# Fitting a nanobody to a DUF6883 domain

How does a binder cover greasy side chains when charged ones sit right beside them? This site, on a DUF6883 domain-containing protein from Entotheonella, mixes leucines with arginine, glutamate and histidine across helices, strands and loops. A partner has to bury the hydrocarbon while accommodating the polar groups.

Target sequence: MKLPEGEKAMIPEGKLRNYCLNESHPRGRNKARVFRRALGVTADNPQLLERLIRQSAVEGDAVVLRQDAYGIYYRVELEVEGLHQRERLRTLWIIRHDEEVPRLISAFIV

Starting nanobody: DVQLQASGGGSVQAGGSLRLSCVASQNIFDFLFMGWYRQVPGSQRERVALISSVKVDYAGSVEGRFTISRDNAKNSIYLQMNNLKPEDSAVYYCRAQYVGSYWGQGTQVTVSS

A model of the two together, with the target as the first chain:
Amino acid sequence: MKLPEGEKAMIPEGKLRNYCLNESHPRGRNKARVFRRALGVTADNPQLLERLIRQSAVEGDAVVLRQDAYGIYYRVELEVEGLHQRERLRTLWIIRHDEEVPRLISAFIV
Amino acid sequence: DVQLQASGGGSVQAGGSLRLSCVASQNIFDFLFMGWYRQVPGSQRERVALISSVKVDYAGSVEGRFTISRDNAKNSIYLQMNNLKPEDSAVYYCRAQYVGSYWGQGTQVTVSS
């Protein structure tokens, strides 16, 4: 299935530069290093990752992971040819019960 | 939609040089990578060179002889091919990769003995 309202997806401010692509982040640095090695994407060109994430939200195959008091959680995967091999971009989303658009939780290469 | 225009092919004797150019219809920093590929009839396209924000990479058969470069002001990449050999004869294609692949029209390179 497709992510509901994926064309209106929201990426929280700073999510990409300060977390997903931050190679000094205590919890995210290994994922950020994989973005650089696999796709050539770093904090210096975050717009490239943003466009991939927005395309995943529209075109990727979504799976409901779970539902709790906060909302419905989705996993989306998109195939992307990287610098050396095909890669799989995974994006995780929440649609809060009182909202209608997906909010990005995380993005990484699987 | 992205358009790529490749040029600079031609005929040259072995040991000679050629410079290929590829002009993109948009800012080349908008791609994950760009590169040059070549194909002889009956074979699959093979990657010759790749350029991205973080690295340049070459096929082993051309390393030391070919140089890929880019010029963002002209939305262009180039392939400088020195010390050409008959086995370098092929149709050369430029590629830009983002989510999908965009390919230029081929330009023929012919290297005679």

Numbering runs sequentially along each chain, without an antibody scheme, and every substitution is in the nanobody. All structures and binding changes here come from a model judging predicted interfaces, with nothing measured. Each mutant is built from and compared with the current lead, initially the starting nanobody.

## F33L, V54S and Y98L

What happens with a smaller side chain in each binding loop?

Prediction: The trio is computed to be strongly unfavorable, with no reliable pose. In the current lead, F33 rests on target G82 and L83, V54 on G40, and Y98 on R51 and L52. Losing two rings may cost too much contact surface, though no substitution is isolated.

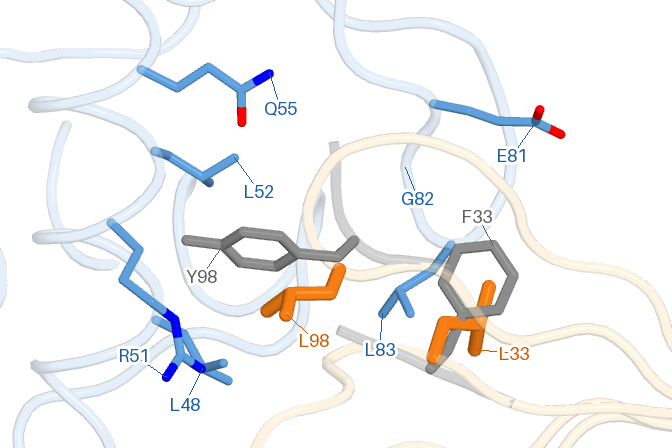
Y98L and F33L overlaid on the lead's pose near R51, L52 and L83, with old side chains gray, new ones orange and target residues blue. These views use one predicted model apiece and draw its polar contacts as dashes; only those that persist from model to model count as bonds in the text.

## V99Q

How does glutamine fare in CDR3?

Prediction: V99Q is expected to hurt badly. Valine lies against target Q55 and L78, and the mutant has no dependable placement. A longer, polar side chain probably suits the leucine surface poorly.

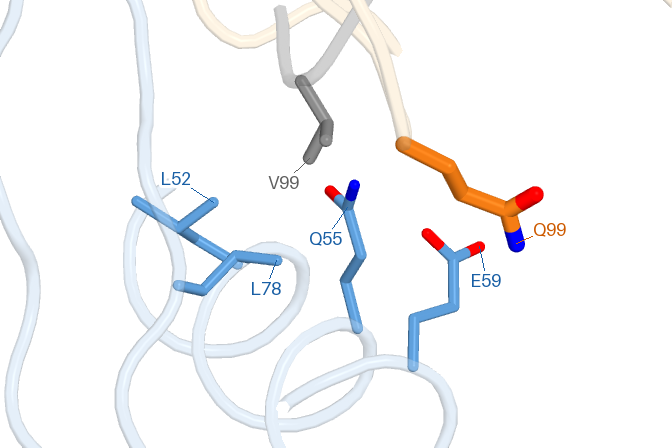
V99Q beside target Q55 and L78.

## L32I, F33V and S52G

What about branched CDR1 residues with a CDR2 glycine?

Prediction: This combination is computed to be highly unfavorable, leaving the pose uncertain. Nanobody L32 normally packs against target L39 and L52, while S52 only grazes L83. Removing the neighboring F33 ring is one possible cause.

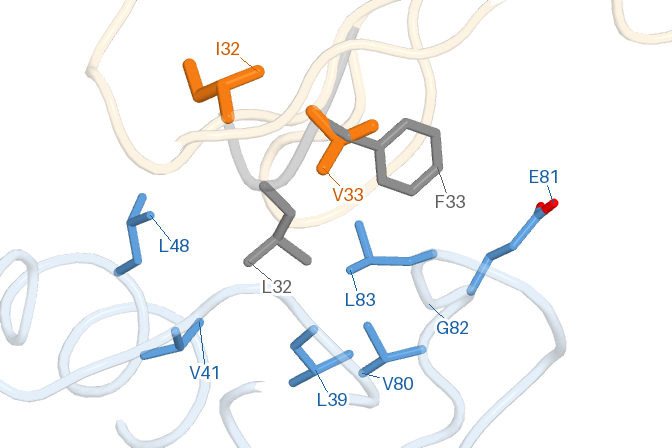
F33V and L32I on the lead's pose, near target L39 and L83.

## D30I, F33N and S53K

Can CDR1 and CDR2 take a reshuffling of charge?

Prediction: These substitutions are expected to hurt greatly, and no convincing complex emerges. Isoleucine cannot keep D30's salt bridge to target R51, asparagine lacks F33's ring, and lysine replaces a serine that hydrogen-bonds to target N45. Any could contribute.

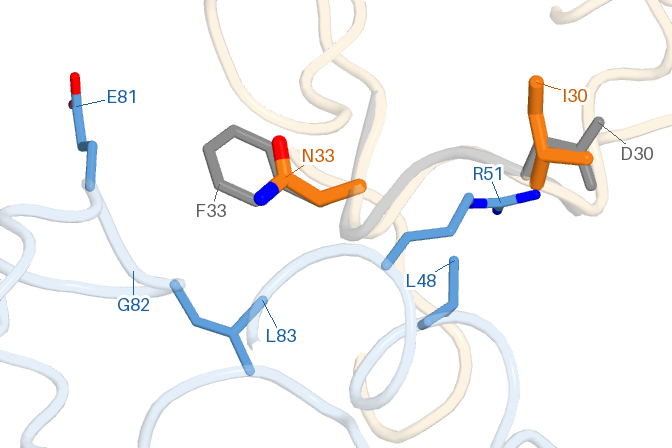
F33N and D30I on the lead's pose, near target R51 and L83.

## F33I

Is isoleucine alone a substitute for this CDR1 ring?

Prediction: F33I is computed to be very unfavorable, with no trustworthy pose. Hydrophobicity alone seems insufficient: a flat ring probably covers target G82 and L83 in a way a branched chain cannot.

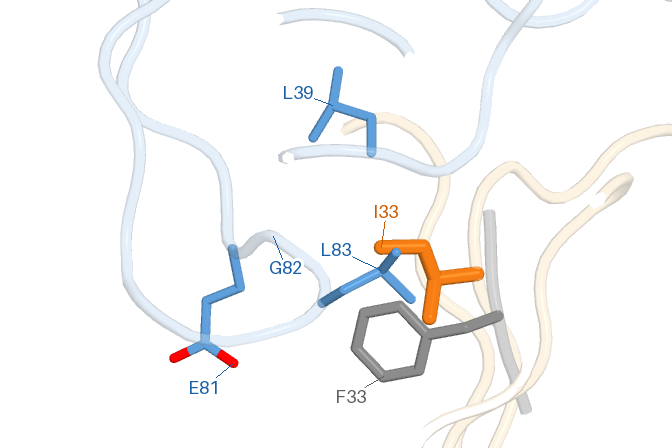
F33I beside target G82 and L83.

## V54L

What does one extra carbon do in CDR2?

Prediction: It is expected to hurt substantially, and the model cannot settle on a pose. V54 meets target G40, which has no side chain, so leucine may be too long for this close approach to the backbone.

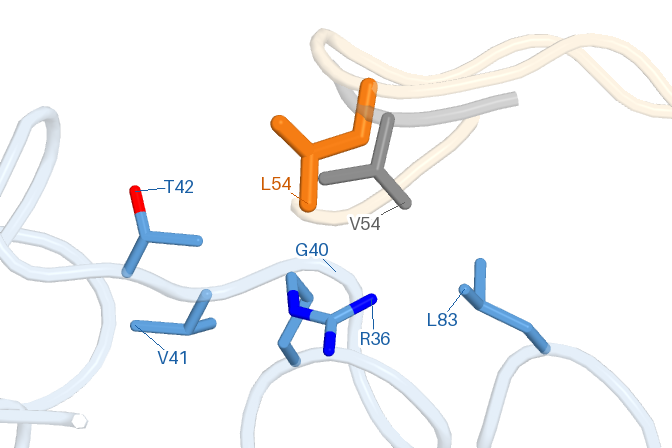
V54L near target G40, V41 and T42.

## F31N and S52R

How do polar replacements in CDR1 and CDR2 fare?

Prediction: The pair is computed to be sharply unfavorable, without a credible pose. F31 only brushes target L48, as nanobody S52 does L83, so lost contacts explain little. Arginine might crowd the interface, or F31 might support its own loop.

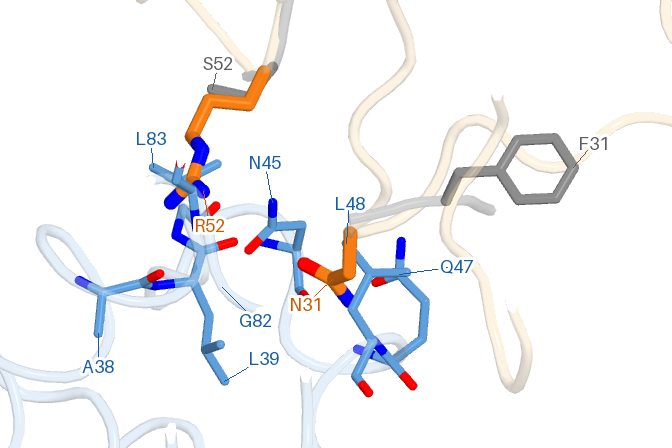
F31N and S52R on the lead's pose, near target L48 and L83.

## D57E

What follows from lengthening a CDR2 acid?

Prediction: D57E is expected to help, and becomes the current lead. Aspartate hardly reaches target H84, whereas glutamate hydrogen-bonds to it. The added reach apparently outweighs nanobody K55's lost packing on target L83.

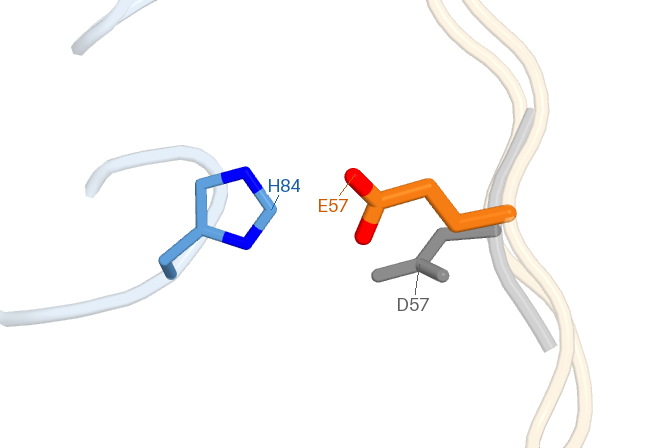
D57E beside target H84.

## D30N and Q97R

What if CDR1 loses an acid and CDR3 gains a base?

Prediction: The change is computed to be heavily unfavorable, with no clear placement. Asparagine gives up D30's charge pairing with target R51. Q97 packs against target E81, where arginine looks complementary but may not fit. Their effects cannot be separated.

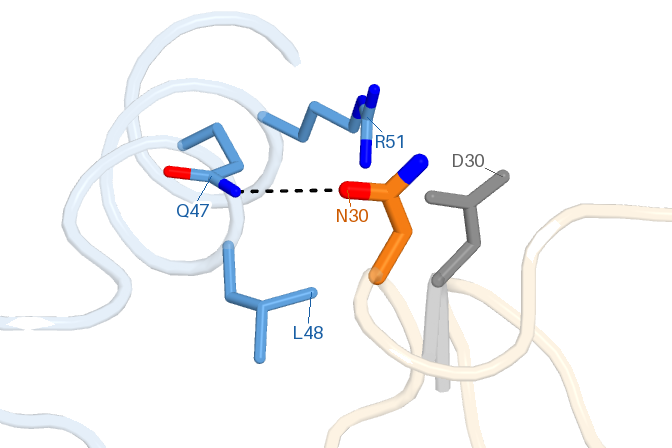
D30N near target L48 and R51.

## L32W and K55Q

How does a CDR1 tryptophan fare with a CDR2 glutamine?

Prediction: Together they are expected to hurt severely, leaving no reliable pose. Nanobody L32 now nestles against target L39 and L48, where tryptophan may be too bulky. K55's hydrogen bond to target H84 is also at risk.

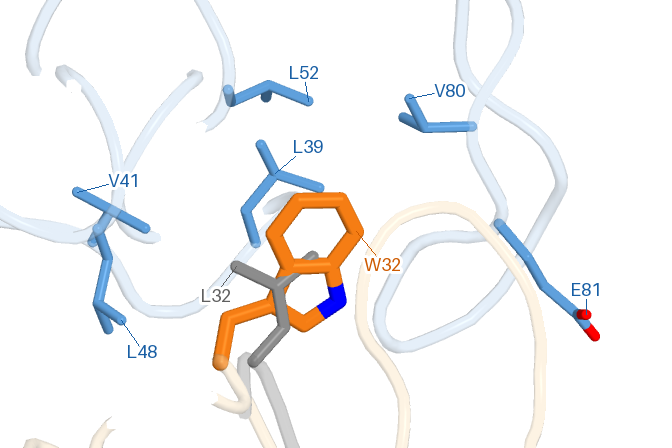
L32W near target L39, L48 and L52.

## F31G, L32Y and L50F

What happens when one ring leaves and two arrive?

Prediction: The mutant is computed to be markedly unfavorable, its pose unresolved. Tyrosine could crowd target L39 and L48, and phenylalanine could overfill L50's place against target L83. Glycine may also loosen CDR1.

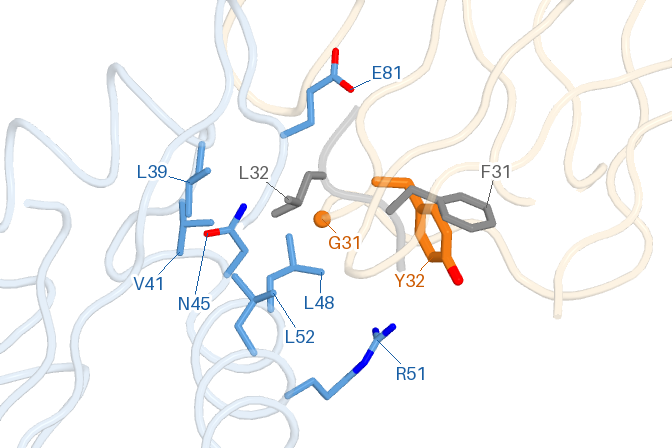
L32Y and F31G on the lead's pose, near target L39 and L48.

## D30E and L50Y

Is there room for larger residues in CDR1 and CDR2?

Prediction: This pair is expected to hurt considerably, with no dependable complex. Glutamate keeps the charge facing target R51 but changes its reach, while tyrosine puts another ring near target L83. Either could disturb the fit.

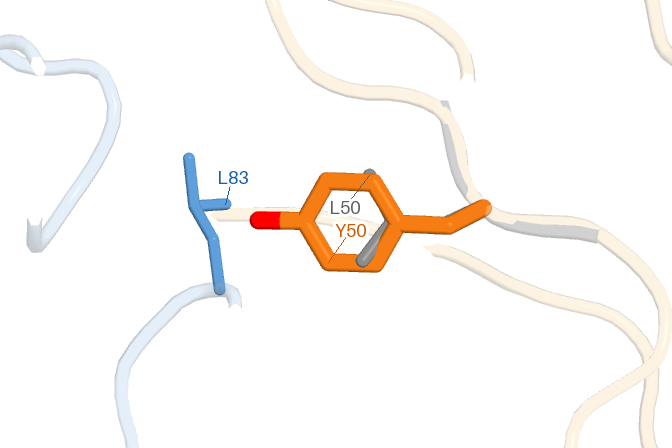
L50Y on the lead's pose, beside target L83.

## F33D

What does an acid do at this CDR1 position?

Prediction: F33D is computed to be unfavorable. The nanobody adopts a different pose, in which aspartate forms a salt bridge with target R96 in place of the ring's packing on G82 and L83. That new charge pair evidently fails to compensate.

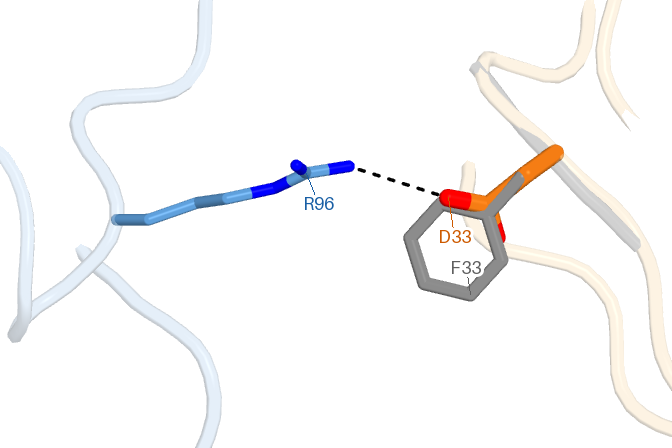
F33D near target R96, with the old binder laid onto the new pose.

## L32I and Y98F

How do conservative swaps in CDR1 and CDR3 fare?

Prediction: They are expected to help greatly, and the current lead takes both. I32 touches target L39 and V80 instead of L39 and L48. F98 surrenders tyrosine's hydrogen bonds to the target's L48 and L52 backbone, but packs against L48, R51, L52 and Q55.

Nanobody R47 and L50 lose contacts with target L83. A nonpolar ring may simply suit the helix better, though neither substitution is tested alone.

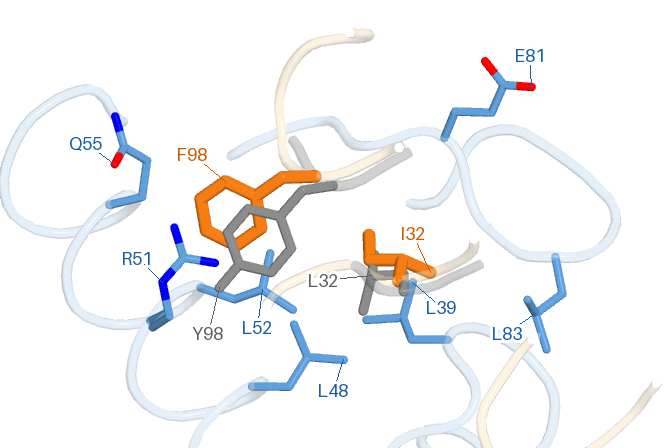
Y98F and L32I near target L39, L48, R51 and L52.

## F31G and V99L

What about trimming CDR1 while enlarging CDR3?

Prediction: The result is computed to be strongly unfavorable, with no convincing pose. V99 fits against target Q55, L78 and V80, where leucine may be too long. F31 makes little contact, so any cost from glycine could lie in loop flexibility.

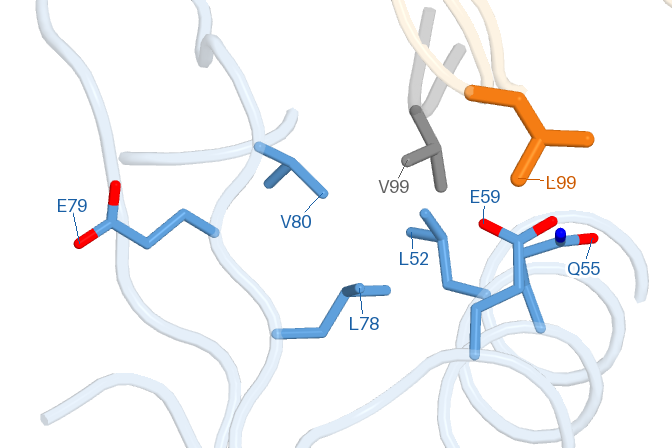
V99L on the lead's pose, near target Q55, L78 and V80.

## I32L, F33Y and R95K

What if CDR1 regains leucine and adds a hydroxyl, while CDR3 swaps bases?

Prediction: The set is computed to be favorable, and all three enter the current lead. Y33 keeps the ring on target G82 and L83 and adds a hydrogen bond to G82's backbone. K95 preserves the salt bridge to target E81, while L32 keeps target L39 but loses V80.

Nanobody R47 and L50 recover target L83, E57 bonds to H84 again, and F98 loses L48. Tyrosine's bond is a plausible contributor, but the credit stays with the group.

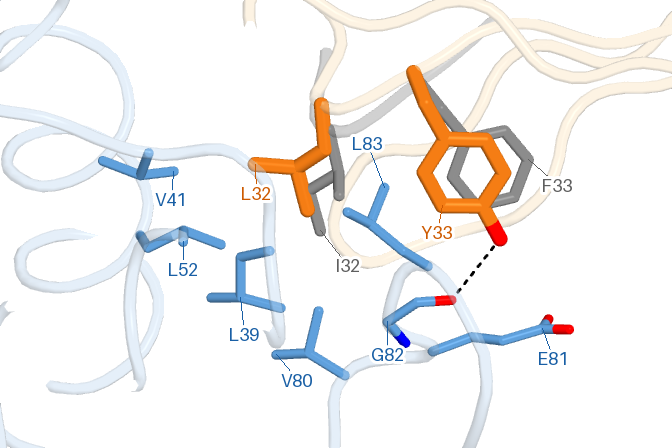
I32L and F33Y near target L39, G82 and L83.

## F29L and S53D

How do a CDR1 leucine and a CDR2 aspartate fare?

Prediction: They are computed to be roughly neutral, and neither is kept. Position 29 skims target L48 either way. D53 retains serine's hydrogen bond to target N45 and adds packing there, without evident benefit.

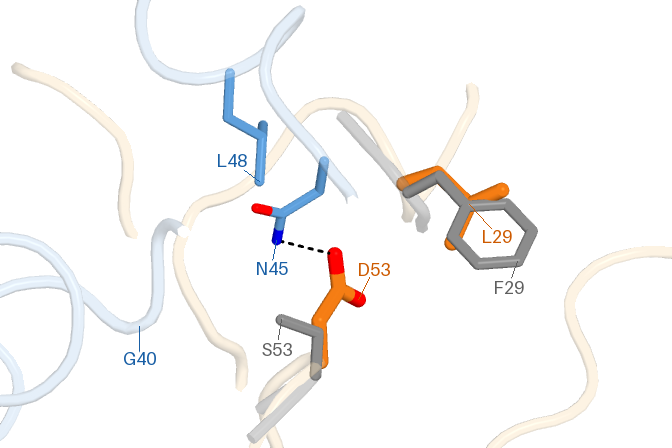
S53D and F29L near target N45 and L48.

## Y33S

Can a hydroxyl serve in CDR1 without the ring?

Prediction: Y33S is expected to hurt badly. Serine loses target G82 and scarcely reaches L83. Nanobody Q97 and V99 gain hydrogen bonds to the target backbone around E81, but these apparently cannot replace aromatic packing.

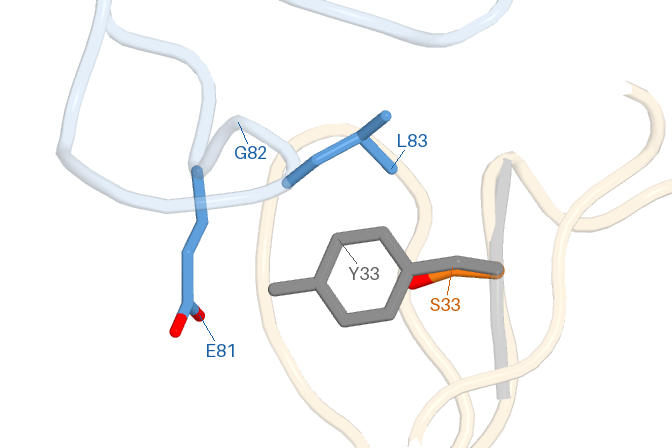
Y33S beside target E81, G82 and L83.

## S53T and F98Y

What do a CDR2 methyl and a CDR3 hydroxyl contribute?

Prediction: The pair is computed to be very unfavorable. T53 keeps its bond to target N45 and adds one to G40's backbone, while Y98 again bonds to the target's L48 and L52 backbone. These contacts do not explain the decline. Burying the hydroxyl may be costly, but threonine could also be responsible.

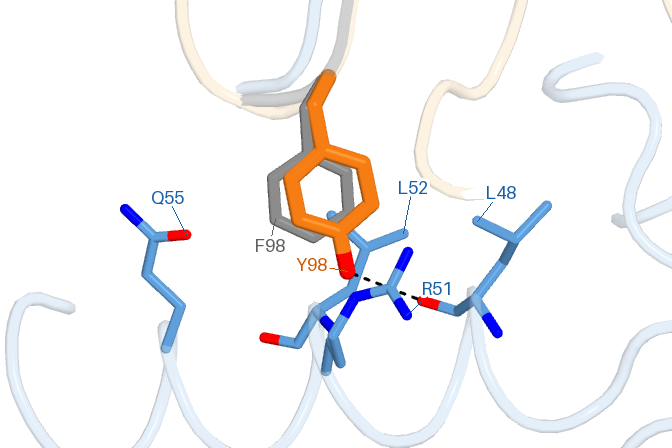
F98Y near target L48, R51 and L52.

## What this target wants

The best design carries F33Y, D57E, R95K and Y98F. It is computed to be far more favorable than the start, with a confidently modelled interface.

Final nanobody: DVQLQASGGGSVQAGGSLRLSCVASQNIFDFLYMGWYRQVPGSQRERVALISSVKVEYAGSVEGRFTISRDNAKNSIYLQMNNLKPEDSAVYYCKAQFVGSYWGQGTQVTVSS

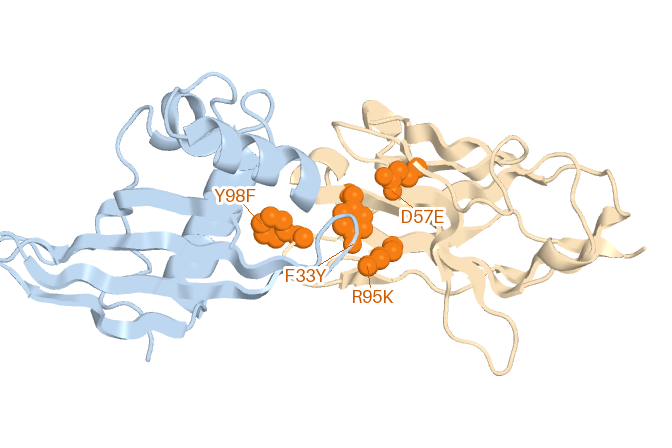
The final complex, target pale blue and nanobody pale orange, with changed side chains as orange spheres.

The predictions favor two aromatic anchors on the nanobody: tyrosine or phenylalanine at 33 over target G82 and L83, and a ring at 98, probably best as phenylalanine, against target R51 and L52. Around them, they favor modest hydrophobic residues: leucine or isoleucine at 32, leucine at 50, and valines at 54 and 99.

At the polar edges, the favored design places nanobody E57 and K55 at target H84, K95 at E81, D30 at R51 and S53 at N45. Of these, only E57's benefit is isolated.

The predictions argue against removing the ring at 33, lengthening the valines and, less certainly, putting rings at 32 or 50. Extra hydrogen bonds alone are no guarantee of better predicted binding.